# Designing a nanobody against the Doc toxin

The target was the bacterial Doc toxin (death on curing protein).

Target sequence: MQVKWTEPAAKALERIQDYIAKDNPRAAFEVVQEIRLAVSRLEEYPKIGRRGRVIGTRELVTHSVSYIVPYRIQKQTIQILSIYHTSRKWPDTFE

Starting nanobody, numbered sequentially rather than by an antibody scheme: DVQLVESGGGLVQPGGSLRLSCAASGFTFFIYALGWFRQAPGKEREFIGAINGFNDKTFYAVSEKGRFTISRDNSKNTLYLQMNSLRPEDTAVYYCAASSGDRLREKDVDYWGQGTLVTVSS

Modelled complex:
Amino acid sequence: MQVKWTEPAAKALERIQDYIAKDNPRAAFEVVQEIRLAVSRLEEYPKIGRRGRVIGTRELVTHSVSYIVPYRIQKQTIQILSIYHTSRKWPDTFE
Amino acid sequence: DVQLVESGGGLVQPGGSLRLSCAASGFTFFIYALGWFRQAPGKEREFIGAINGFNDKTFYAVSEKGRFTISRDNSKNTLYLQMNSLRPEDTAVYYCAASSGDRLREKDVDYWGQGTLVTVSS
């Protein structure tokens, strides 16, 4: 099952890279690589992400870099919908 | 609003070298798998090679191994194909291609360039 990045998700990743790179270009590269690596595992394990906040979606949590990746499973394709930071203090379990 | 524009094609003698460029706009360049295909007259379009968007790893068709090199410059949103030791059978229209997936297979291509003609004649 192939992973495909939507343009909003690609832009989100670019913004994350640019934001971090202002102060630490190596960290920016490492964060982007960790997110892409985590996402690439969805090819083998499409349902490893939790059920998403938006109906019909799932969310991949990247604990090592503190980002959440919403995605949707379509027949032969996994669509990466967005990326956002987990800096909010709310626990996921009461949402 | 997505554009892939190939350039650098032309006439070259056998044994010569040529570098093709593909200027990209309208999408987030660094995340895409990018690559080159070609189509000779009367033949099906064939895969030449691709470069991965996140780690610059390259993959080549077995028949092109050793003669062609793919690279990219993210600061210029440009993909390159360096072709060496050109032969008359390399005569074709060369196409730049992009996919938002991790791999560049023809069925998975999201965007195609218009093509640039390379003619290798003795």

All structures and outcomes described here were predicted by computation, and none was measured experimentally.

## 1. Ile31Val + Phe54Asn + Glu106Tyr

The takeaway for Ile31Val + Phe54Asn + Glu106Tyr was that predicted binding improved, and this variant became the working design. The starting nanobody could not be placed reliably on the target. Now Val31 in CDR1 rested against target Trp5, while Asn54 in CDR2 hydrogen-bonded to that tryptophan and touched target Ser40. Tyr106 in CDR3 made no consistent contact. No single mutation could be credited.

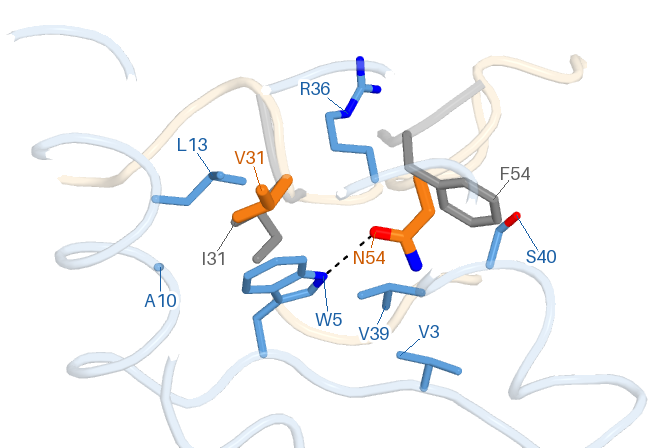
Phe54Asn and Ile31Val near target Trp5 and Ser40, with the old binder overlaid on the new pose, old side chains gray, new ones orange and target residues blue. The close-ups each come from a single predicted structure, whose polar contacts are dashed; the text counts only contacts that most of the models share.

## 2. Gly53Gln

The modelled interface for Gly53Gln was far worse than that of the working design. Gly53 in CDR2 had made a backbone hydrogen bond to target Arg36, but with glutamine no reliable pose emerged. Such a close approach may have required glycine's small size or backbone freedom, and glycine stayed.

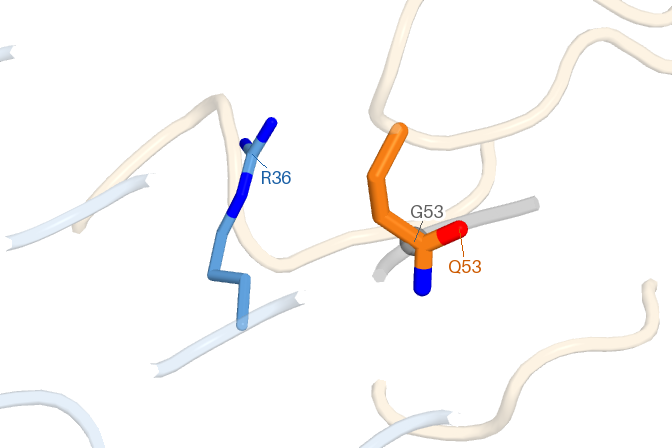
Gly53Gln beside target Arg36.

## 3. Asp102Ser

For Asp102Ser, predicted affinity rose, and the mutation was kept. Both residues at this CDR3 position hydrogen-bonded to the backbone of target Val3, but aspartate also placed a negative charge near target Glu43. Neutral serine probably relieved that repulsion. Its backbone also bonded to target Gln2, and binder Asn52 gained a hydrogen bond to Glu43.

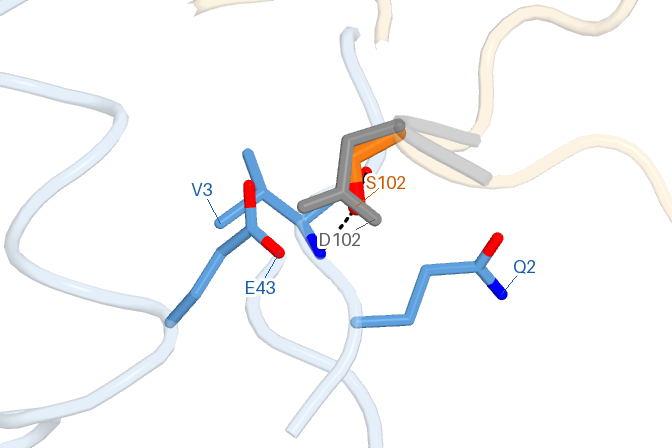
Asp102Ser with target Gln2, Val3 and Glu43.

## 4. Ser102Thr

With Ser102Thr, the binder was predicted to bind less tightly, so serine remained. Threonine preserved the bonds to target Val3 but also pressed against target Glu43, and binder Arg103 lost its backbone hydrogen bond to target Gln2. The extra methyl group may have crowded a snug site.

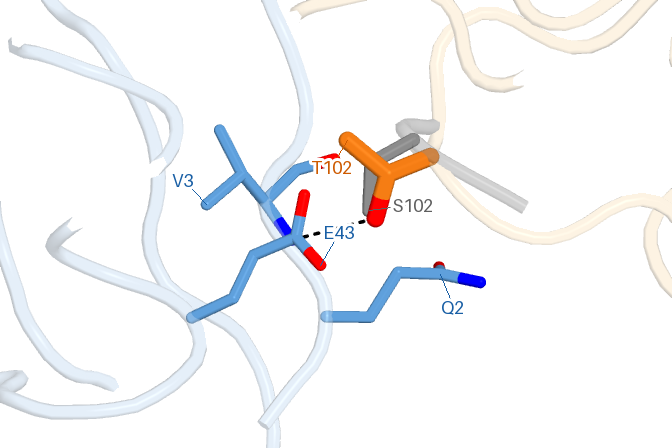
Ser102Thr with target Gln2, Val3 and Glu43.

## 5. Gly101Ala

Next came Gly101Ala, which improved computed binding and joined the working design. Either residue at this CDR3 position only grazed target Gln2, Val3 and Lys4. However, binder Ser102 and Asp108 gained hydrogen bonds to Gln2, and binder Arg103 settled against it. Alanine restricts the backbone more than glycine does, so it may have steadied the loop.

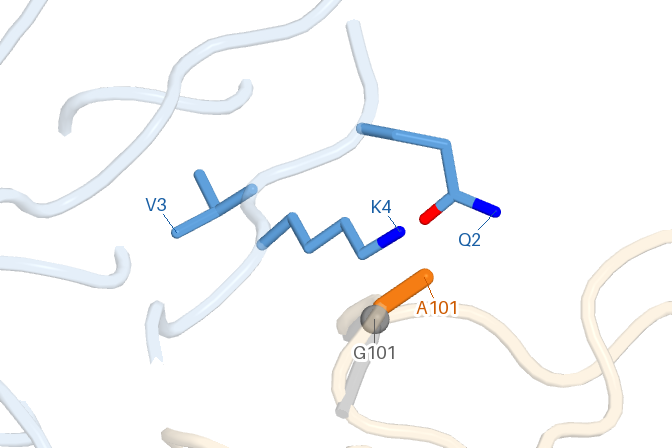
Gly101Ala alongside target Gln2, Val3 and Lys4.

## 6. Arg103Thr

All told, the Arg103Thr variant was predicted to bind about as well as the working design, and was not adopted. In CDR3, arginine's salt bridge to target Glu43 disappeared, as did binder Ser102's bonds to target Gln2. Threonine added its own hydrogen bond to Gln2, perhaps offsetting those losses.

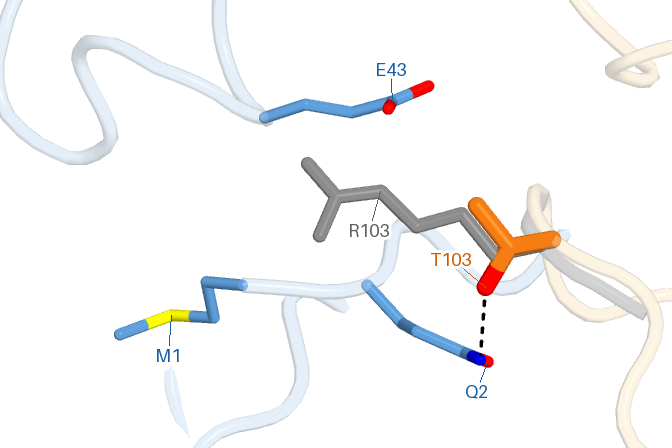
Arg103Thr near target Met1, Gln2 and Glu43.

## 7. Ala33Ser + Arg103Thr

The verdict on Ala33Ser + Arg103Thr was that predicted binding improved, and both were carried forward. Position 33 in CDR1 had no consistent target contact before or after. Thr103 gave up the salt bridge and merely brushed target Gln2, to which binder Ser102 again lost its bonds. Since Arg103Thr alone had been neutral, Ala33Ser apparently made the difference, by itself or with Thr103. The contacts did not explain why.

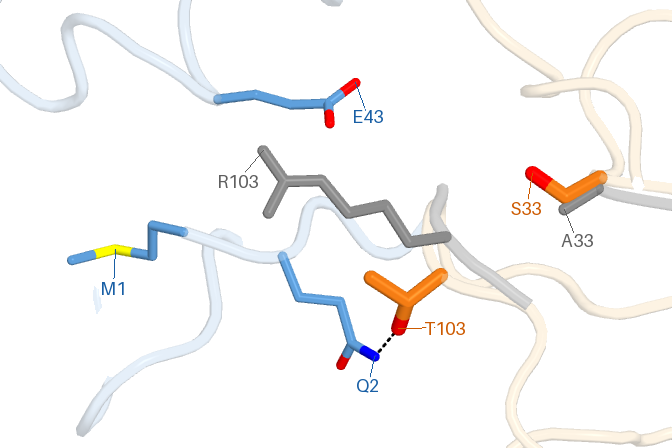
Arg103Thr and Ala33Ser, shown with target Met1, Gln2 and Glu43.

## 8. Asn54Leu + Ser100Asn + Ala101Ser

The computed interface for Asn54Leu + Ser100Asn + Ala101Ser was worse, so the working design stood. Leu54 traded the hydrogen bond to target Trp5 for broader packing that included target Val3 and Val39, while binder Asn55 lost touch with target Ser40. In CDR3, Asn100 added a bond to Trp5's backbone and Ser101 one to target Gln2. The new contacts apparently failed to cover the losses, though no mutation could be singled out.

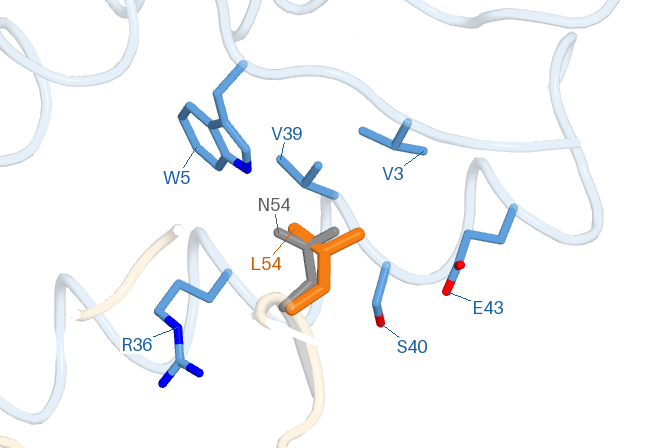
Asn54Leu among target Val3, Trp5, Val39, Ser40 and Glu43.

## 9. Asn54Phe + Ala101Gly + Ser102Asp

For Asn54Phe + Ala101Gly + Ser102Asp, predicted affinity fell sharply, and these reversions were discarded. Phe54 lay against target Trp5 without hydrogen bonding, Gly101 still made only glancing contact, and Asp102 returned a negative charge beside target Glu43. CDR1 contacts shifted too: Thr28 and Tyr32 bonded to target Glu7, but Thr28 lost its bond to target Glu14 and Phe30 its contacts with target Val32 and Arg36.

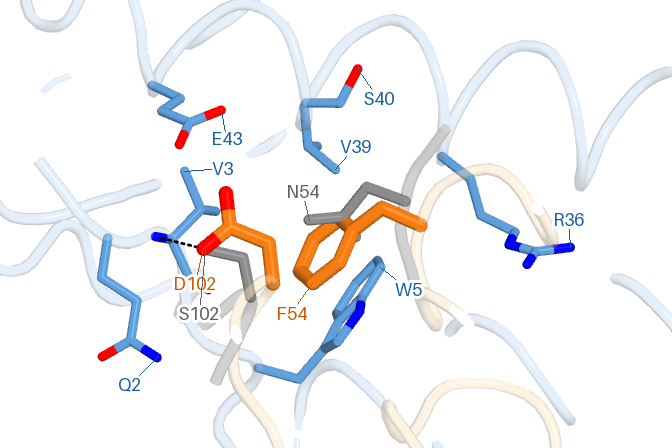
Asn54Phe and Ser102Asp with target Val3, Trp5 and Glu43.

## 10. Gly53Trp + Asn54Tyr

With Gly53Trp + Asn54Tyr, the modelled binder held on far less tightly, and neither was kept. Trp53 retained the backbone bond to target Arg36 and added packing, while Tyr54 bonded to target Glu43 instead of Trp5. Binder Thr28 and Asn52 lost their hydrogen bonds, and Asn55 its packing. Two large rings probably disturbed the seating of CDR2 on the target helix.

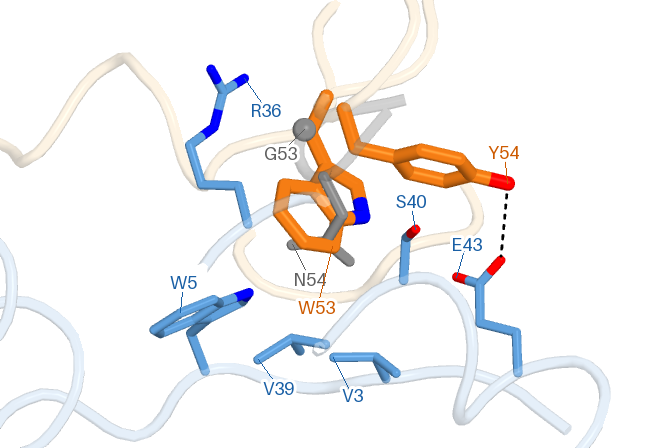
Gly53Trp and Asn54Tyr with target Trp5, Arg36, Ser40 and Glu43.

## 11. Asn52His

Then came Asn52His, which worsened predicted binding and was dropped. Histidine kept this CDR2 position's hydrogen bond to target Glu43 and also leaned on that residue, but binder Asn55 lost contact with target Ser40. The larger ring may have nudged the loop out of place.

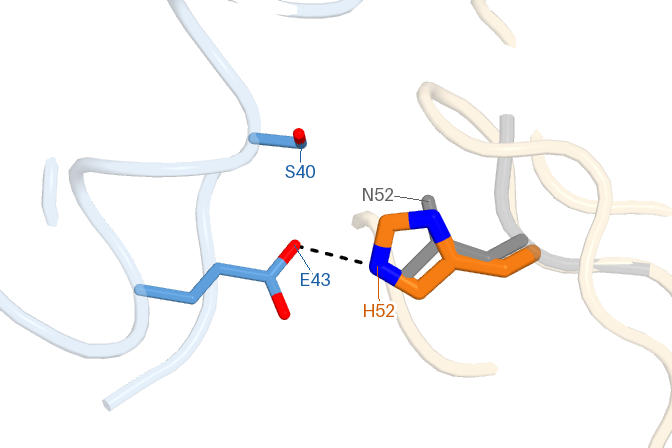
Asn52His beside target Ser40 and Glu43.

## 12. Thr28Ser + Ala101Thr + Ser102Asn

Overall, the Thr28Ser + Ala101Thr + Ser102Asn variant was expected to bind more weakly and was set aside. In CDR1, Ser28 lost threonine's packing against target Ala10 and its bond to target Glu14. Thr101 rested on target Gln2 and Lys4, while Asn102 kept the bonds to target Val3 and added one to Glu43. A looser CDR1, a crowded CDR3 or both could have been responsible.

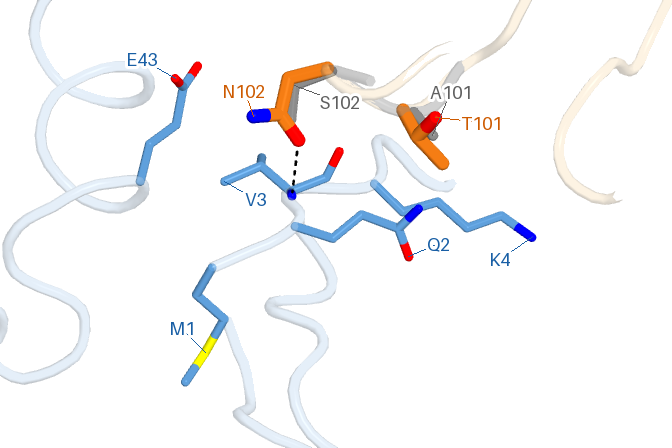
Ala101Thr and Ser102Asn with target Gln2, Val3, Lys4 and Glu43.

## 13. Ser102Thr

The takeaway for Ser102Thr, now in the updated working design, was that predicted binding deteriorated, so serine stayed. Threonine again kept the bonds to target Val3 and reached target Glu43, while binder Ala101 gained packing against target Lys4. A loss in both backgrounds strengthened the inference that position 102 had little spare room.

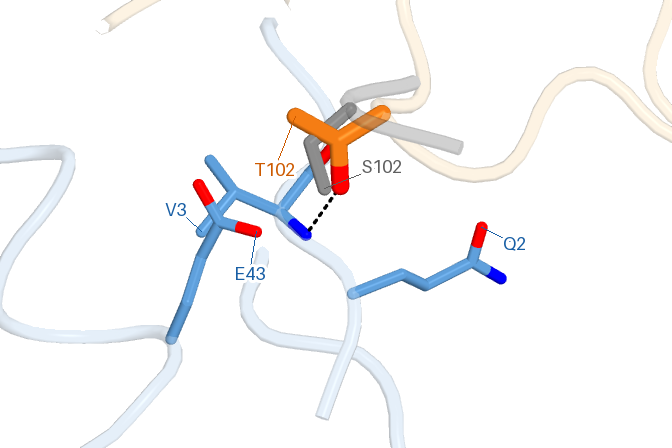
Ser102Thr near target Gln2, Val3 and Glu43.

## 14. Ser100Tyr

The predicted interface for Ser100Tyr was far worse than that of the working design, which kept its serine. The main-chain bond between CDR3 and target Trp5 survived, and the ring lay against Trp5 and target Ala10. However, binder Thr28 lost contact with Ala10, and binder Phe30 with target Gln17, suggesting that tyrosine displaced CDR1.

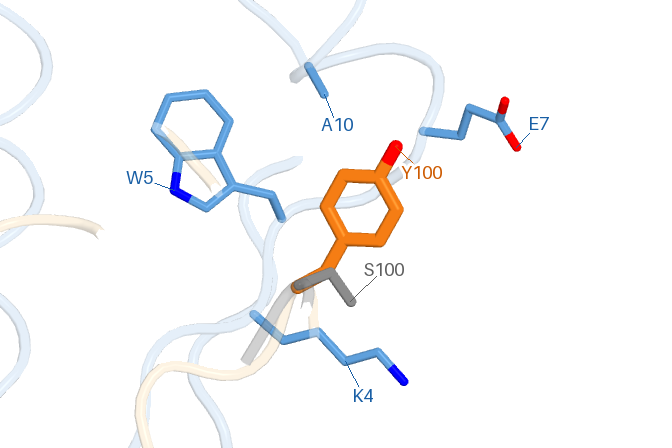
Ser100Tyr with target Lys4, Trp5, Glu7 and Ala10.

## 15. Ser102Gly

For Ser102Gly, computed affinity fell steeply, and the mutation was rejected. Glycine retained main-chain pairing with target Val3 but lost serine's side-chain hydrogen bond and packing there. New backbone bonds from binder Gly102 and Thr103 to target Gln2 did not compensate. The hydroxyl probably mattered, and glycine may also have loosened the loop.

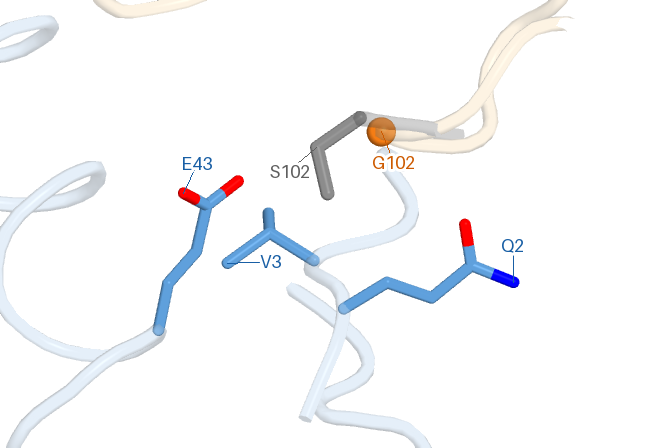
Ser102Gly with target Gln2, Val3 and Glu43.

## 16. Val31Leu

With Val31Leu, the binder was predicted to grip much less tightly, so valine remained. Where valine had rested on target Trp5, leucine also reached target Ala10, Leu13 and Arg36. Binder Thr28 lost contact with Ala10, and binder Phe30 exchanged its backbone bond to Arg36 for packing. The longer side chain seemed to gain contacts at its neighbours' expense.

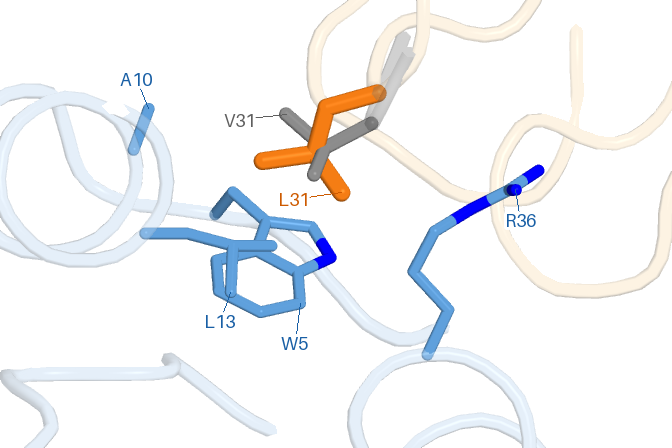
Val31Leu among target Trp5, Ala10, Leu13 and Arg36.

## 17. Tyr32Trp + Asp56Ala + Thr103Ile

Next was Tyr32Trp + Asp56Ala + Thr103Ile, which greatly worsened predicted binding and was not kept. No dependable pose remained. Beforehand, binder Tyr32 and Thr103 had only skimmed target Glu7 and Gln2, respectively, whereas Asp56 in CDR2 had formed a salt bridge with target Arg36. Losing that charge pair was a plausible cause, but no variant isolated it.

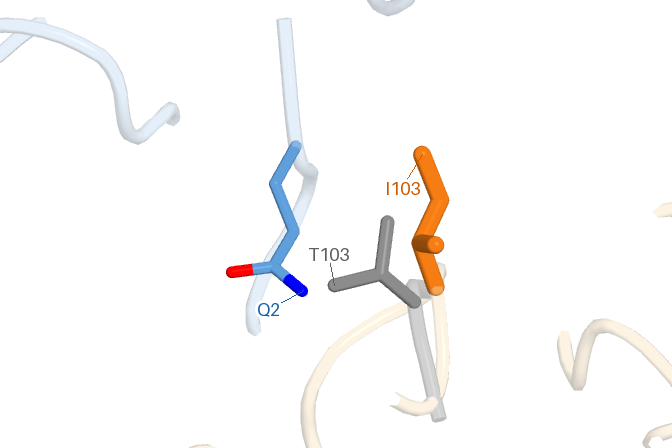
Thr103Ile beside target Gln2.

## What the target wants from a binder

The best design was variant 7, with a confidently modelled interface and far better predicted binding than the start. It carried Ile31Val + Ala33Ser + Phe54Asn + Gly101Ala + Asp102Ser + Arg103Thr + Glu106Tyr.

Final sequence: DVQLVESGGGLVQPGGSLRLSCAASGFTFFVYSLGWFRQAPGKEREFIGAINGNNDKTFYAVSEKGRFTISRDNSKNTLYLQMNSLRPEDTAVYYCAASSASTLRYKDVDYWGQGTLVTVSS

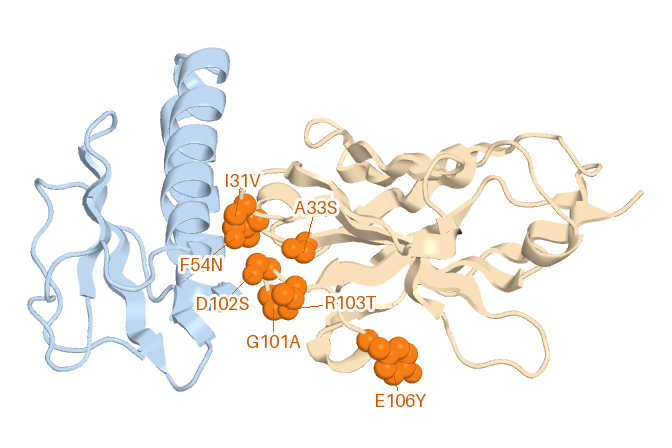
The final complex, with the target pale blue, the binder pale orange and side chains that differ from the start as orange spheres.

The predictions favored a CDR3 that paired with the target's strand through small residues: Ser100 opposite target Trp5, Ser102 opposite target Val3, and Ala101 between them. At binder position 102, a small, neutral, hydroxyl-bearing side chain did best, outperforming aspartate, threonine and glycine.

In CDR1, they favored compact, hydrophobic Val31 on target Trp5, with Thr28 contacting target Ala10 and Glu14, and Phe30 lying among target Leu13, Glu14, Gln17 and Val32. In CDR2, they favored Gly53 flanked by polar residues: Asn52 bonded to target Glu43, Asn54 to target Trp5, and Asp56 paired with target Arg36. Binder positions 28, 54 and 56 changed only in combinations, and Phe30 never did, so those preferences were less certain.

The predictions disfavored negative charge at binder position 102, beside target Glu43, and extra bulk at binder positions 31, 52, 53, 100 and 102. Larger side chains often gained contacts of their own while their neighbours lost theirs.